# Side-chain swaps in an antibody Fv against a bacterial transcriptional accessory protein

The target was a bacterial transcriptional accessory protein, possibly a single domain of it: MAFPLDPRDKIETFEFDPRVKTPEDLVTGMELPGIVTNITNFGAFVDIGVHQDGLVHISQLAYRFVKDPNEVVKLHQHVRVKVLEVDRRRHRISLTMKF

The starting Fv, with heavy (H:) and light (L:) chains each numbered sequentially, was: VH: QVQLQQSGGGLVQPGGSMKIFCAASGFGFFFAREDWVRQSPEKGLEWVAEITIGKYHPETYYAESVKGRFTITRDDSKSRMSLQMNSLRAEDTGIYYCSGTNLYDQYWGQGTTVTVSS VL: DIQLTQTPLSLPVSLGDQASISCRSSQSLEDDNGINLLHWYLQKPGQSPKLLIYKASNRYSGVPDRFSGSGSGTDFTLKISSVEAEDLGVYFCSQDYDLPTFGGGTKLEIK

Predicted complex (target, then binder):
Amino acid sequence: MAFPLDPRDKIETFEFDPRVKTPEDLVTGMELPGIVTNITNFGAFVDIGVHQDGLVHISQLAYRFVKDPNEVVKLHQHVRVKVLEVDRRRHRISLTMKF
Amino acid sequence: QVQLQQSGGGLVQPGGSMKIFCAASGFGFFFAREDWVRQSPEKGLEWVAEITIGKYHPETYYAESVKGRFTITRDDSKSRMSLQMNSLRAEDTGIYYCSGTNLYDQYWGQGTTVTVSS
Amino acid sequence: DIQLTQTPLSLPVSLGDQASISCRSSQSLEDDNGINLLHWYLQKPGQSPKLLIYKASNRYSGVPDRFSGSGSGTDFTLKISSVEAEDLGVYFCSQDYDLPTFGGGTKLEIK
């Protein structure tokens, strides 16, 4: 039996989903763990482990109207997101937190 | 309700310059992508320029016919986009529409006329 | 640039008729996920264009279900199952697989 140092100390390590390594691995509808890397007036950029951040547009942060993304997310916050679209021409991964 | 209100436009001589604007109403609403599309009887609808949000800076794209002469910019603090048009030609004459696009929503301005003529 | 060819250029119909408009692309508009980046717009007289159908077959919010889009690759069709007076105007296809382009338009006329 393994003996962790402290169950509370063991908790909350973040890991990306191993199914995806590059944007080409993404499929619409995938639910993925991510980390908020930047917050703008337009929404939140989220690292999902594919070497390209996705965008959660401000309209996709919550089921309510959001005036300021900082009301919903914080820098470095661990989040769950769903892939809505991968736009190859614009190098844009569109994500949602509404699910 | 989000609305796009356009301003600017009018008559300008060939070789001249003009700046047109597109402003969003409704505080806190920002588009992931904004475009200019123009319309003339001769060419129909013609995409002109696009500006998208980026992690650190916006990205811009231009139709070949306007590259080097037109500059699209946005001022996020005013929820406003603009198109600076230099070295204007008669073929740039038309009705200029702005549009704003999010994943599931698209809005259009009312149009503004730019006439390039002596 | 990707060229879009619409047919017909003018489509006279009676109210209640079915209407069908074709858009043909110079290259495939299907992305790696099987999504066709072809969209349909209606421009009513004196108005800006309005989105009707996106990604070949998805109705934009508020668009009546008498409008439907179909097709893939290079050949796309917009159908109106029963034309109403409010449907008058010019219909455009558009693509954003690459830098955006528009079809030449199809004028829907009641007569």
């Amino acid at each position: 039996m393994a003996f962790p140092l402290d169950p509370r100390d063991k908790i909350e390590t973040f890991e990306f989903d191993p199914r995806v390594k590059t944007p080409e691995d993404l499929v619409t509808g995938m639910e993925l763990p991510g980390i908020v890397t930047n917050i703008t007036n337009f929404g939140a950029f989220v690292d999902i482990g594919v070497h390209q951040d996705g965008l959660v547009h401000i309209s996709q942060l919550a089921y309510r109207f959001v005036k300021d993304p900082n009301e919903v997310v914080k820098l470095h916050q661990h989040v769950r997101v769903k892939v809505l679209e991968v736009d190859r021409r614009r190098h844009r991964i569109s994500l949602t937190m509404k699910f | 309700q989000v609305q796009l209100q356009q301003s600017g436009g009018g008559l300008v001589q060939p070789g001249g310059s003009m700046k047109i604007f597109c402003a969003a109403s409704g505080f806190g609403f920002f588009f992931a992508r904004e475009d200019w599309v123009r319309q003339s009887p001769e060419k129909g609808l013609e995409w002109v320029a696009e500006i998208t949000i980026g992690k650190y800076h916006p990205e811009t794209y231009y139709a070949e016919s306007v590259k080097g002469r037109f500059t699209i910019t946005r001022d996020d603090s005013k929820s406003r986009m603009s198109l600076q048009m230099n070295s204007l030609r008669a073929e740039d004459t038309g009705i200029y529409y702005c549009s704003g696009t999010n994943l599931y929503d698209q809005y259009w301005g009312q149009g503004t006329t730019v006439t390039v003529s002596s | 640039d990707i060229q879009l060819t619409q047919t017909p250029l003018s489509l006279p119909v009676s109210l209640g008729d079915q209407a069908s408009i074709s858009c043909r692309s110079s290259q495939s508009l299907e992305d790696d996920n099987g999504i066709n980046l072809l969209h349909w717009y209606l421009q009513k007289p004196g108005q800006s264009p309005k989105l009707l159908i996106y990604k070949a077959s998805n109705r934009y919010s508020g668009v009546p279900d008498r409008f439907s889009g179909s097709g893939s690759g290079t050949d796309f069709t917009l159908k109106i199952s029963s034309v109403e007076a409010e449907d008058l105007g010019v219909y455009f296809c558009s693509q954003d697989y690459d830098l955006p382009t528009f079809g030449g338009g199809t004028k829907l006329e009641i007569k």

Nothing was measured experimentally; structures were computed, and each effect was judged by how a prediction model rated the interface.

## Round 1. L:Asp96Trp and L:Pro100Ile

In CDR-L3, L:Asp96 formed a salt bridge with target Arg90, and L:Pro100 grazed target Arg89. Swapping them for tryptophan and isoleucine gave a large predicted loss of affinity, so the starting design remained the baseline. The variant could not be placed reliably on the target. Trading a charge partner for a bulky ring was a plausible cause, but removing the proline may also have altered the loop.

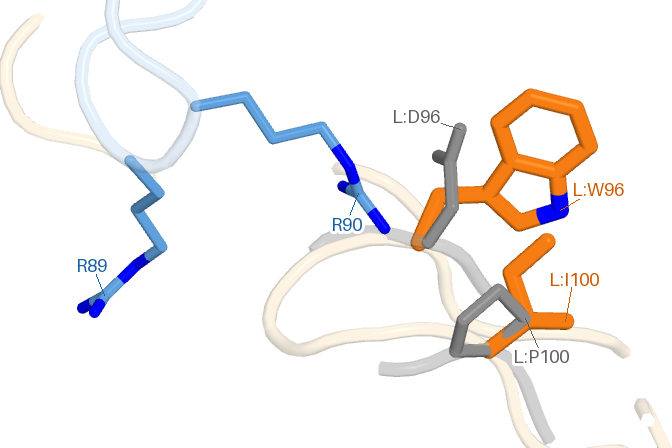
L:Asp96Trp and L:Pro100Ile, with old side chains in gray, new ones in orange, and target Arg89 and Arg90 in blue. Dashes in these pictures mark polar contacts in a single prediction; some don't hold up in repeat predictions, and the text doesn't count them.

## Round 2. H:Arg33Ala

H:Arg33 in CDR-H1 lay against target Arg90, bringing two positive charges together. Alanine left predicted affinity essentially unchanged and was not kept. It only brushed target Arg90 and Arg92, and L:Asp32 lost its packing against target Arg88. Relief from repulsion may have been offset by the loss of contact surface.

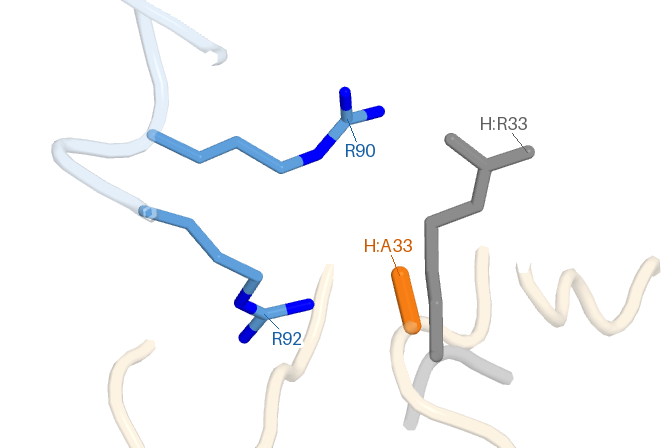
H:Arg33Ala beside target Arg90 and Arg92.

## Round 3. L:Lys55Arg

L:Lys55 in CDR-L2 made a salt bridge with target Glu85. The arginine variant was a poorer predicted binder and was set aside. Arginine retained the bridge and added packing against Glu85, while L:Asp32 again lost its packing against target Arg88. Because that loss had been tolerated in round 2, the contacts did not explain the result.

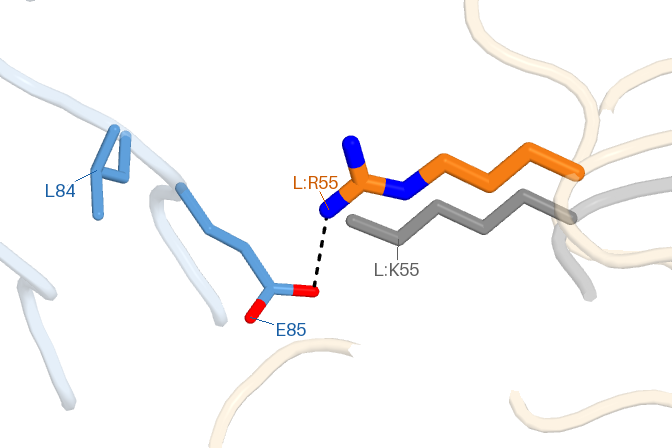
L:Lys55Arg with target Leu84 and Glu85.

## Round 4. H:Gly54Ala

H:Gly54 in CDR-H2 made only glancing contact with target Phe45 and Arg92. Adding a methyl group had no clear effect on predicted binding, and glycine stayed. Alanine skimmed target Phe42 and Phe45, apparently fitting without burying much surface.

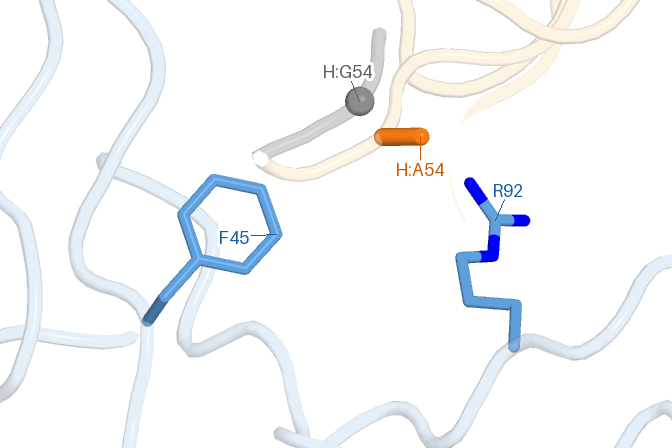
H:Gly54Ala near target Phe45 and Arg92.

## Round 5. H:Ile53Leu and L:Asp98Ser

H:Ile53 in CDR-H2 rested on target Phe42 and Leu55 and made a backbone hydrogen bond to target Arg92. L:Asp98 in CDR-L3 made one to target Arg89. The double swap was predicted to bind about as well as the baseline and was not adopted. Both new residues preserved these contacts, although H:Asn102 stopped packing against target His57. The hydrophobic patch seemed to accept either aliphatic isomer.

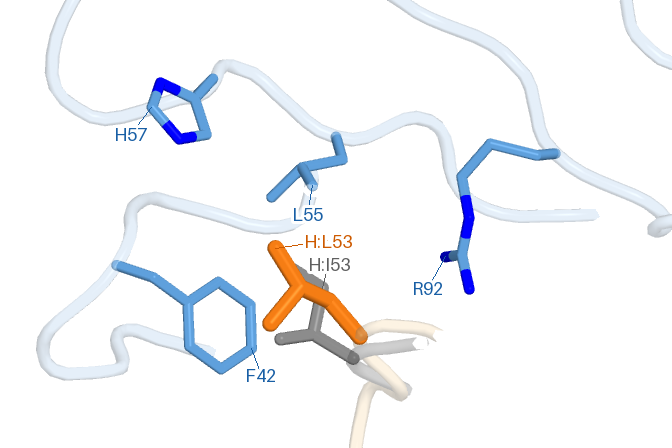
H:Ile53Leu among target Phe42, Leu55, His57 and Arg92.

## Round 6. H:Phe31Leu and H:Glu50Leu

H:Phe31 in CDR-H1 lightly touched target Phe42 and His57, whereas H:Glu50 in CDR-H2 formed salt bridges with target Arg89 and Arg90 and packed against the latter. Leucine at both positions was expected to reduce affinity sharply, and the pair was dropped. No dependable binding mode emerged. Depriving two arginines of their acidic partner was the likelier cause, though neither swap was tested alone.

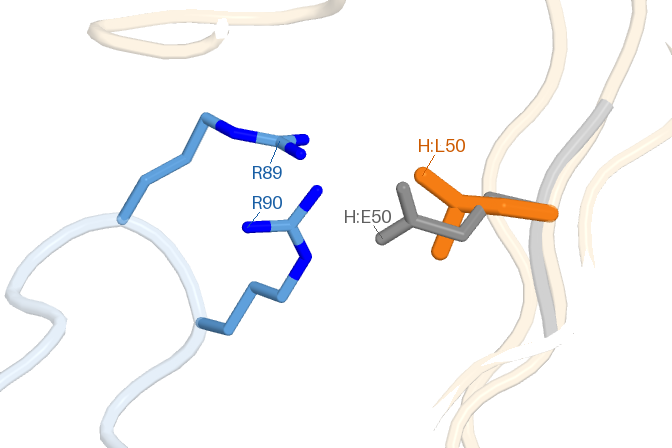
H:Glu50Leu, laid onto the baseline pose, with target Arg89 and Arg90.

## Round 7. H:Glu50Arg

This swap reversed the charge of H:Glu50, the partner of target Arg89 and Arg90. The result was a far poorer predicted binder, so glutamate was retained. The Fv again had no reliable placement. Arginine presumably replaced attraction with repulsion, and together with round 6 this suggested a need for an acid here.

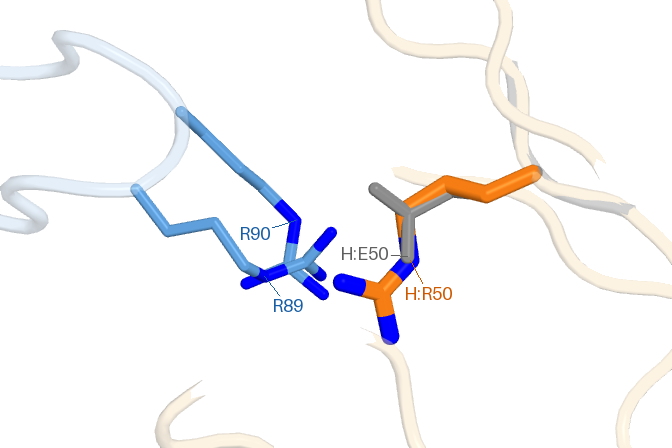
H:Glu50Arg, superimposed on the baseline pose, with target Arg89 and Arg90.

## Round 8. L:Asp98Ser

L:Asp98, with its backbone hydrogen bond to target Arg89, was now changed alone. Predicted affinity held steady, and the baseline stood. Serine made the same bond, suggesting that this contact did not depend on a negative side chain.

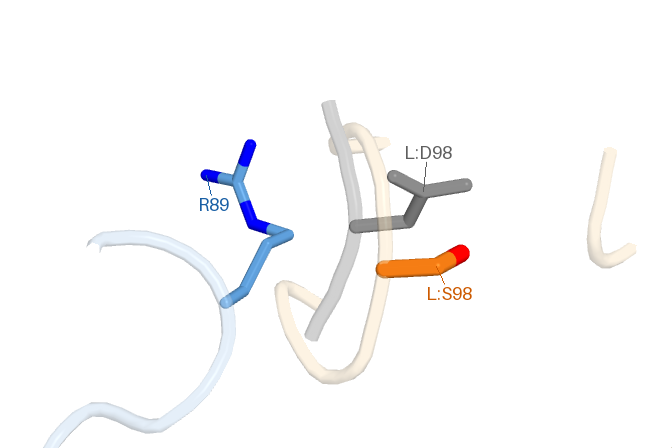
L:Asp98Ser next to target Arg89.

## Round 9. H:Phe30Tyr

H:Phe30 in CDR-H1 lay against target Asn41 and Phe42 and made a backbone hydrogen bond to target His57. Tyrosine brought neither a predicted gain nor a loss and was not carried forward. It reproduced these contacts, so the shared aromatic ring probably mattered more than the added hydroxyl.

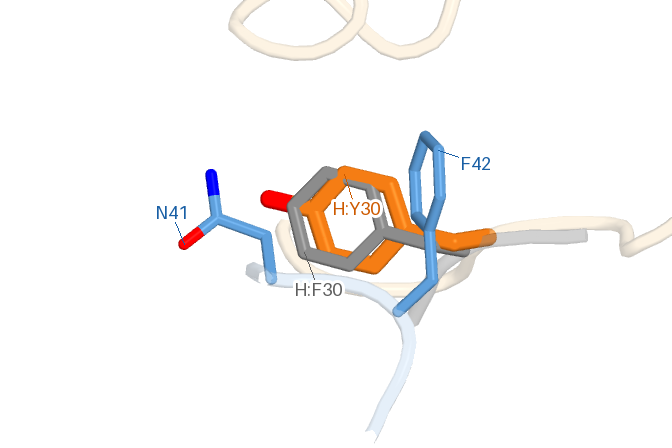
H:Phe30Tyr with target Asn41 and Phe42.

## Round 10. H:Arg33Tyr

H:Arg33, pressed against the like-charged target Arg90, was this time replaced by tyrosine. The swap was expected to enhance affinity and entered the baseline. Tyrosine kept the packing against Arg90, although L:Asp32 lost its packing against target Arg88. Alanine had also removed the charge, so the advantage probably came from doing so while still offering the arginine a broad surface.

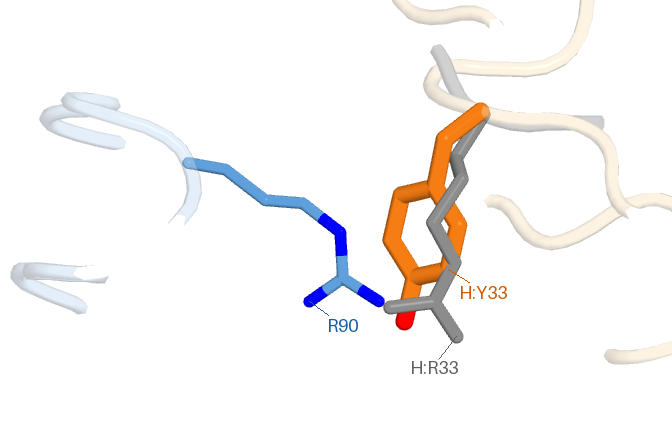
H:Arg33Tyr beside target Arg90.

## Round 11. H:Thr52Val

H:Thr52 in CDR-H2 scarcely reached target Arg90 and Arg92. With valine, the Fv was a better predicted binder and became the new baseline. Valine packed against Arg90. Exchanging a hydroxyl for a methyl in a similarly shaped side chain may have suited the nonpolar portion of that arginine.

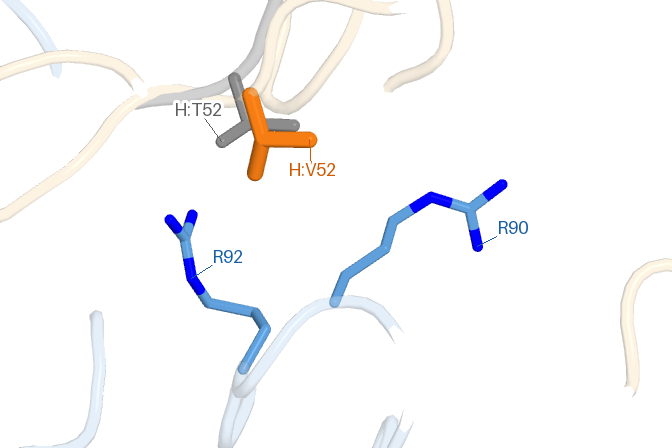
H:Thr52Val with target Arg90 and Arg92.

## Round 12. H:Gly54Asn

H:Gly54, at the fringe of target Phe45 and Arg92, was swapped for asparagine. A predicted loss followed, and glycine was kept. Asparagine made the same marginal contacts. H:Glu59 gained a hydrogen bond to target His91, but H:Ile53 no longer packed against target Leu55, and H:Lys55 lost its backbone hydrogen bond to target Asn38. Since alanine had been tolerated on the earlier baseline, the larger, polar side chain may have displaced its neighbours.

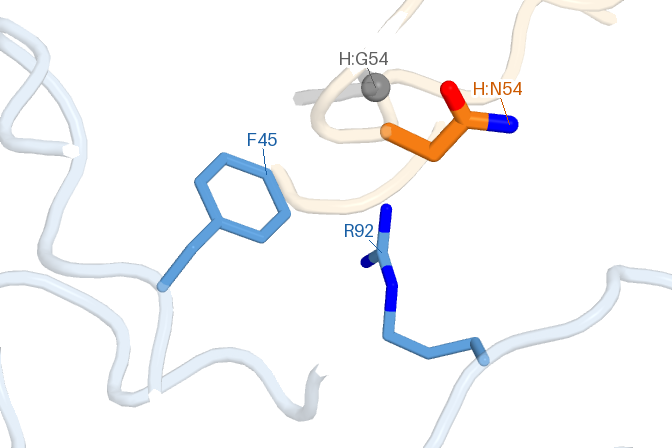
H:Gly54Asn near target Phe45 and Arg92.

## Round 13. H:Phe30Tyr and L:Leu99Val

The swap at H:Phe30, which contacted target Asn41, Phe42 and His57, was repeated alongside shortening of L:Leu99, a CDR-L3 residue that grazed target Arg89. The combination was expected to reduce affinity and was discarded. Tyrosine preserved its contacts, but valine had no consistent target partner, and L:Asp98 lost its backbone hydrogen bond to Arg89. Round 9 pointed to valine as the cause, perhaps through weaker support of the loop, although the baseline had since changed.

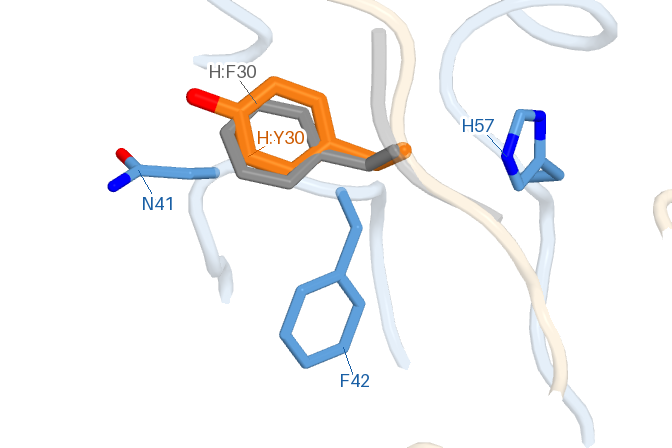
H:Phe30Tyr with target Asn41, Phe42 and His57.

## Round 14. H:Tyr104Phe

H:Tyr104 in CDR-H3 made slight contact with target Leu84. Removing its hydroxyl left predicted binding much the same, and tyrosine remained. Phenylalanine brushed target Gln60 instead. H:Ile53 lost its backbone hydrogen bond to target Arg92, and H:Asn102 its packing against target His57; why these losses carried no evident cost was unclear.

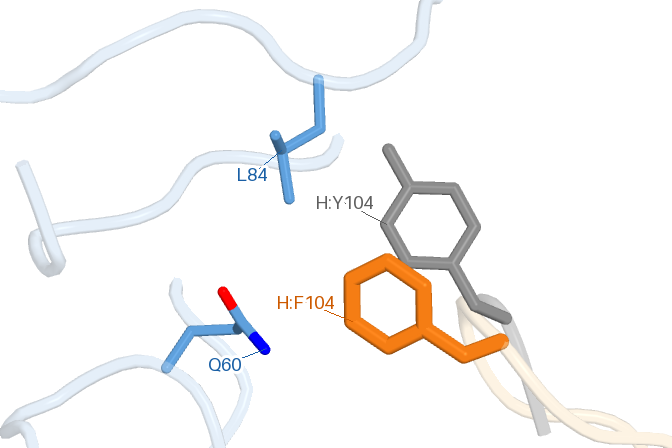
H:Tyr104Phe with target Gln60 and Leu84.

## Round 15. L:Asn33His and L:Leu37Arg

In CDR-L1, L:Asn33 just reached target Leu26, and L:Leu37 had no persistent target contact. Introducing histidine and arginine produced a predicted gain, and both were kept. L:His33 hydrogen-bonded to the backbone of target Pro23 and Leu26 and rested on target Val86. L:Arg37 formed salt bridges with target Glu85 and Asp87 and packed against the latter.

Like charges also came close: L:Arg37 to target Arg90, L:Asp32 to target Glu24, and L:Asp96 to target Asp87. The new bonds apparently outweighed these repulsions, but the contributions of the two swaps could not be separated.

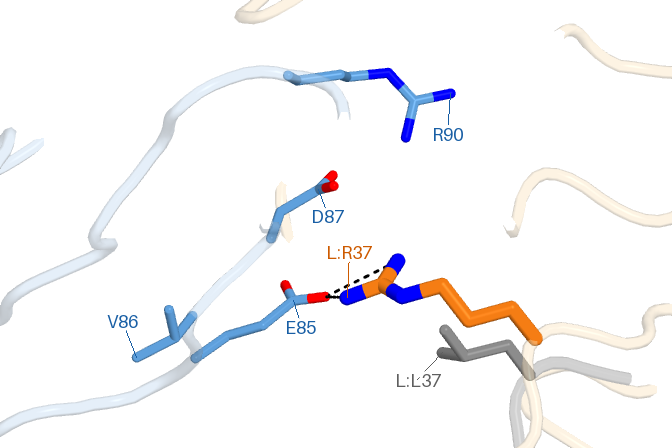
L:Leu37Arg among target Glu85, Val86, Asp87 and Arg90.

## Final design

The best design carried H:Arg33Tyr, H:Thr52Val, L:Asn33His and L:Leu37Arg. It was a far better predicted binder than the starting Fv, with a confidently modelled interface.

Its sequence was: VH: QVQLQQSGGGLVQPGGSMKIFCAASGFGFFFAYEDWVRQSPEKGLEWVAEIVIGKYHPETYYAESVKGRFTITRDDSKSRMSLQMNSLRAEDTGIYYCSGTNLYDQYWGQGTTVTVSS VL: DIQLTQTPLSLPVSLGDQASISCRSSQSLEDDHGINRLHWYLQKPGQSPKLLIYKASNRYSGVPDRFSGSGSGTDFTLKISSVEAEDLGVYFCSQDYDLPTFGGGTKLEIK

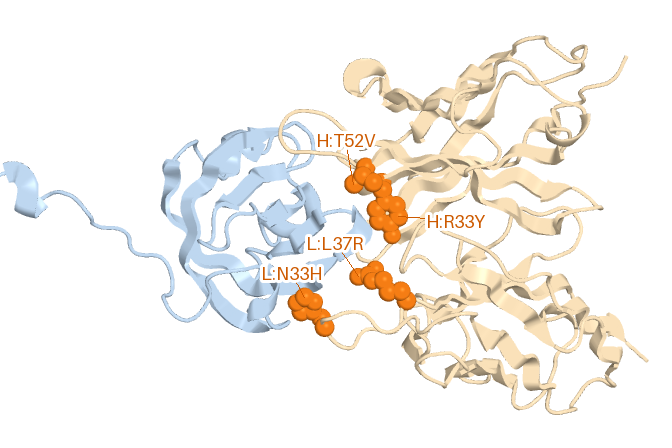
The final complex, with the target in pale blue, the Fv in pale orange, and side chains that differ from the start as orange spheres.

## What the predictions favored

Around target Arg89 and Arg90, the predictions favored acids at H:50 and, less certainly, L:96, supported by uncharged packing from tyrosine at H:33 and valine at H:52. At target Glu85 and Asp87, they favored basic partners: lysine rather than arginine at L:55, and arginine at L:37, introduced together with a histidine at L:33 that bonded to the target backbone.

The hydrophobic patch around target Phe42 accepted either tested aromatic at H:30 and either aliphatic isomer at H:53. Nearby, H:Lys55 paired with target Asp53, and H:Leu103 packed against target Leu84, though neither was varied.

The predictions argued against a positive charge at H:50, asparagine at H:54 and, more tentatively, shortening L:Leu99. Every large predicted loss involved removing an acid that paired with target Arg90.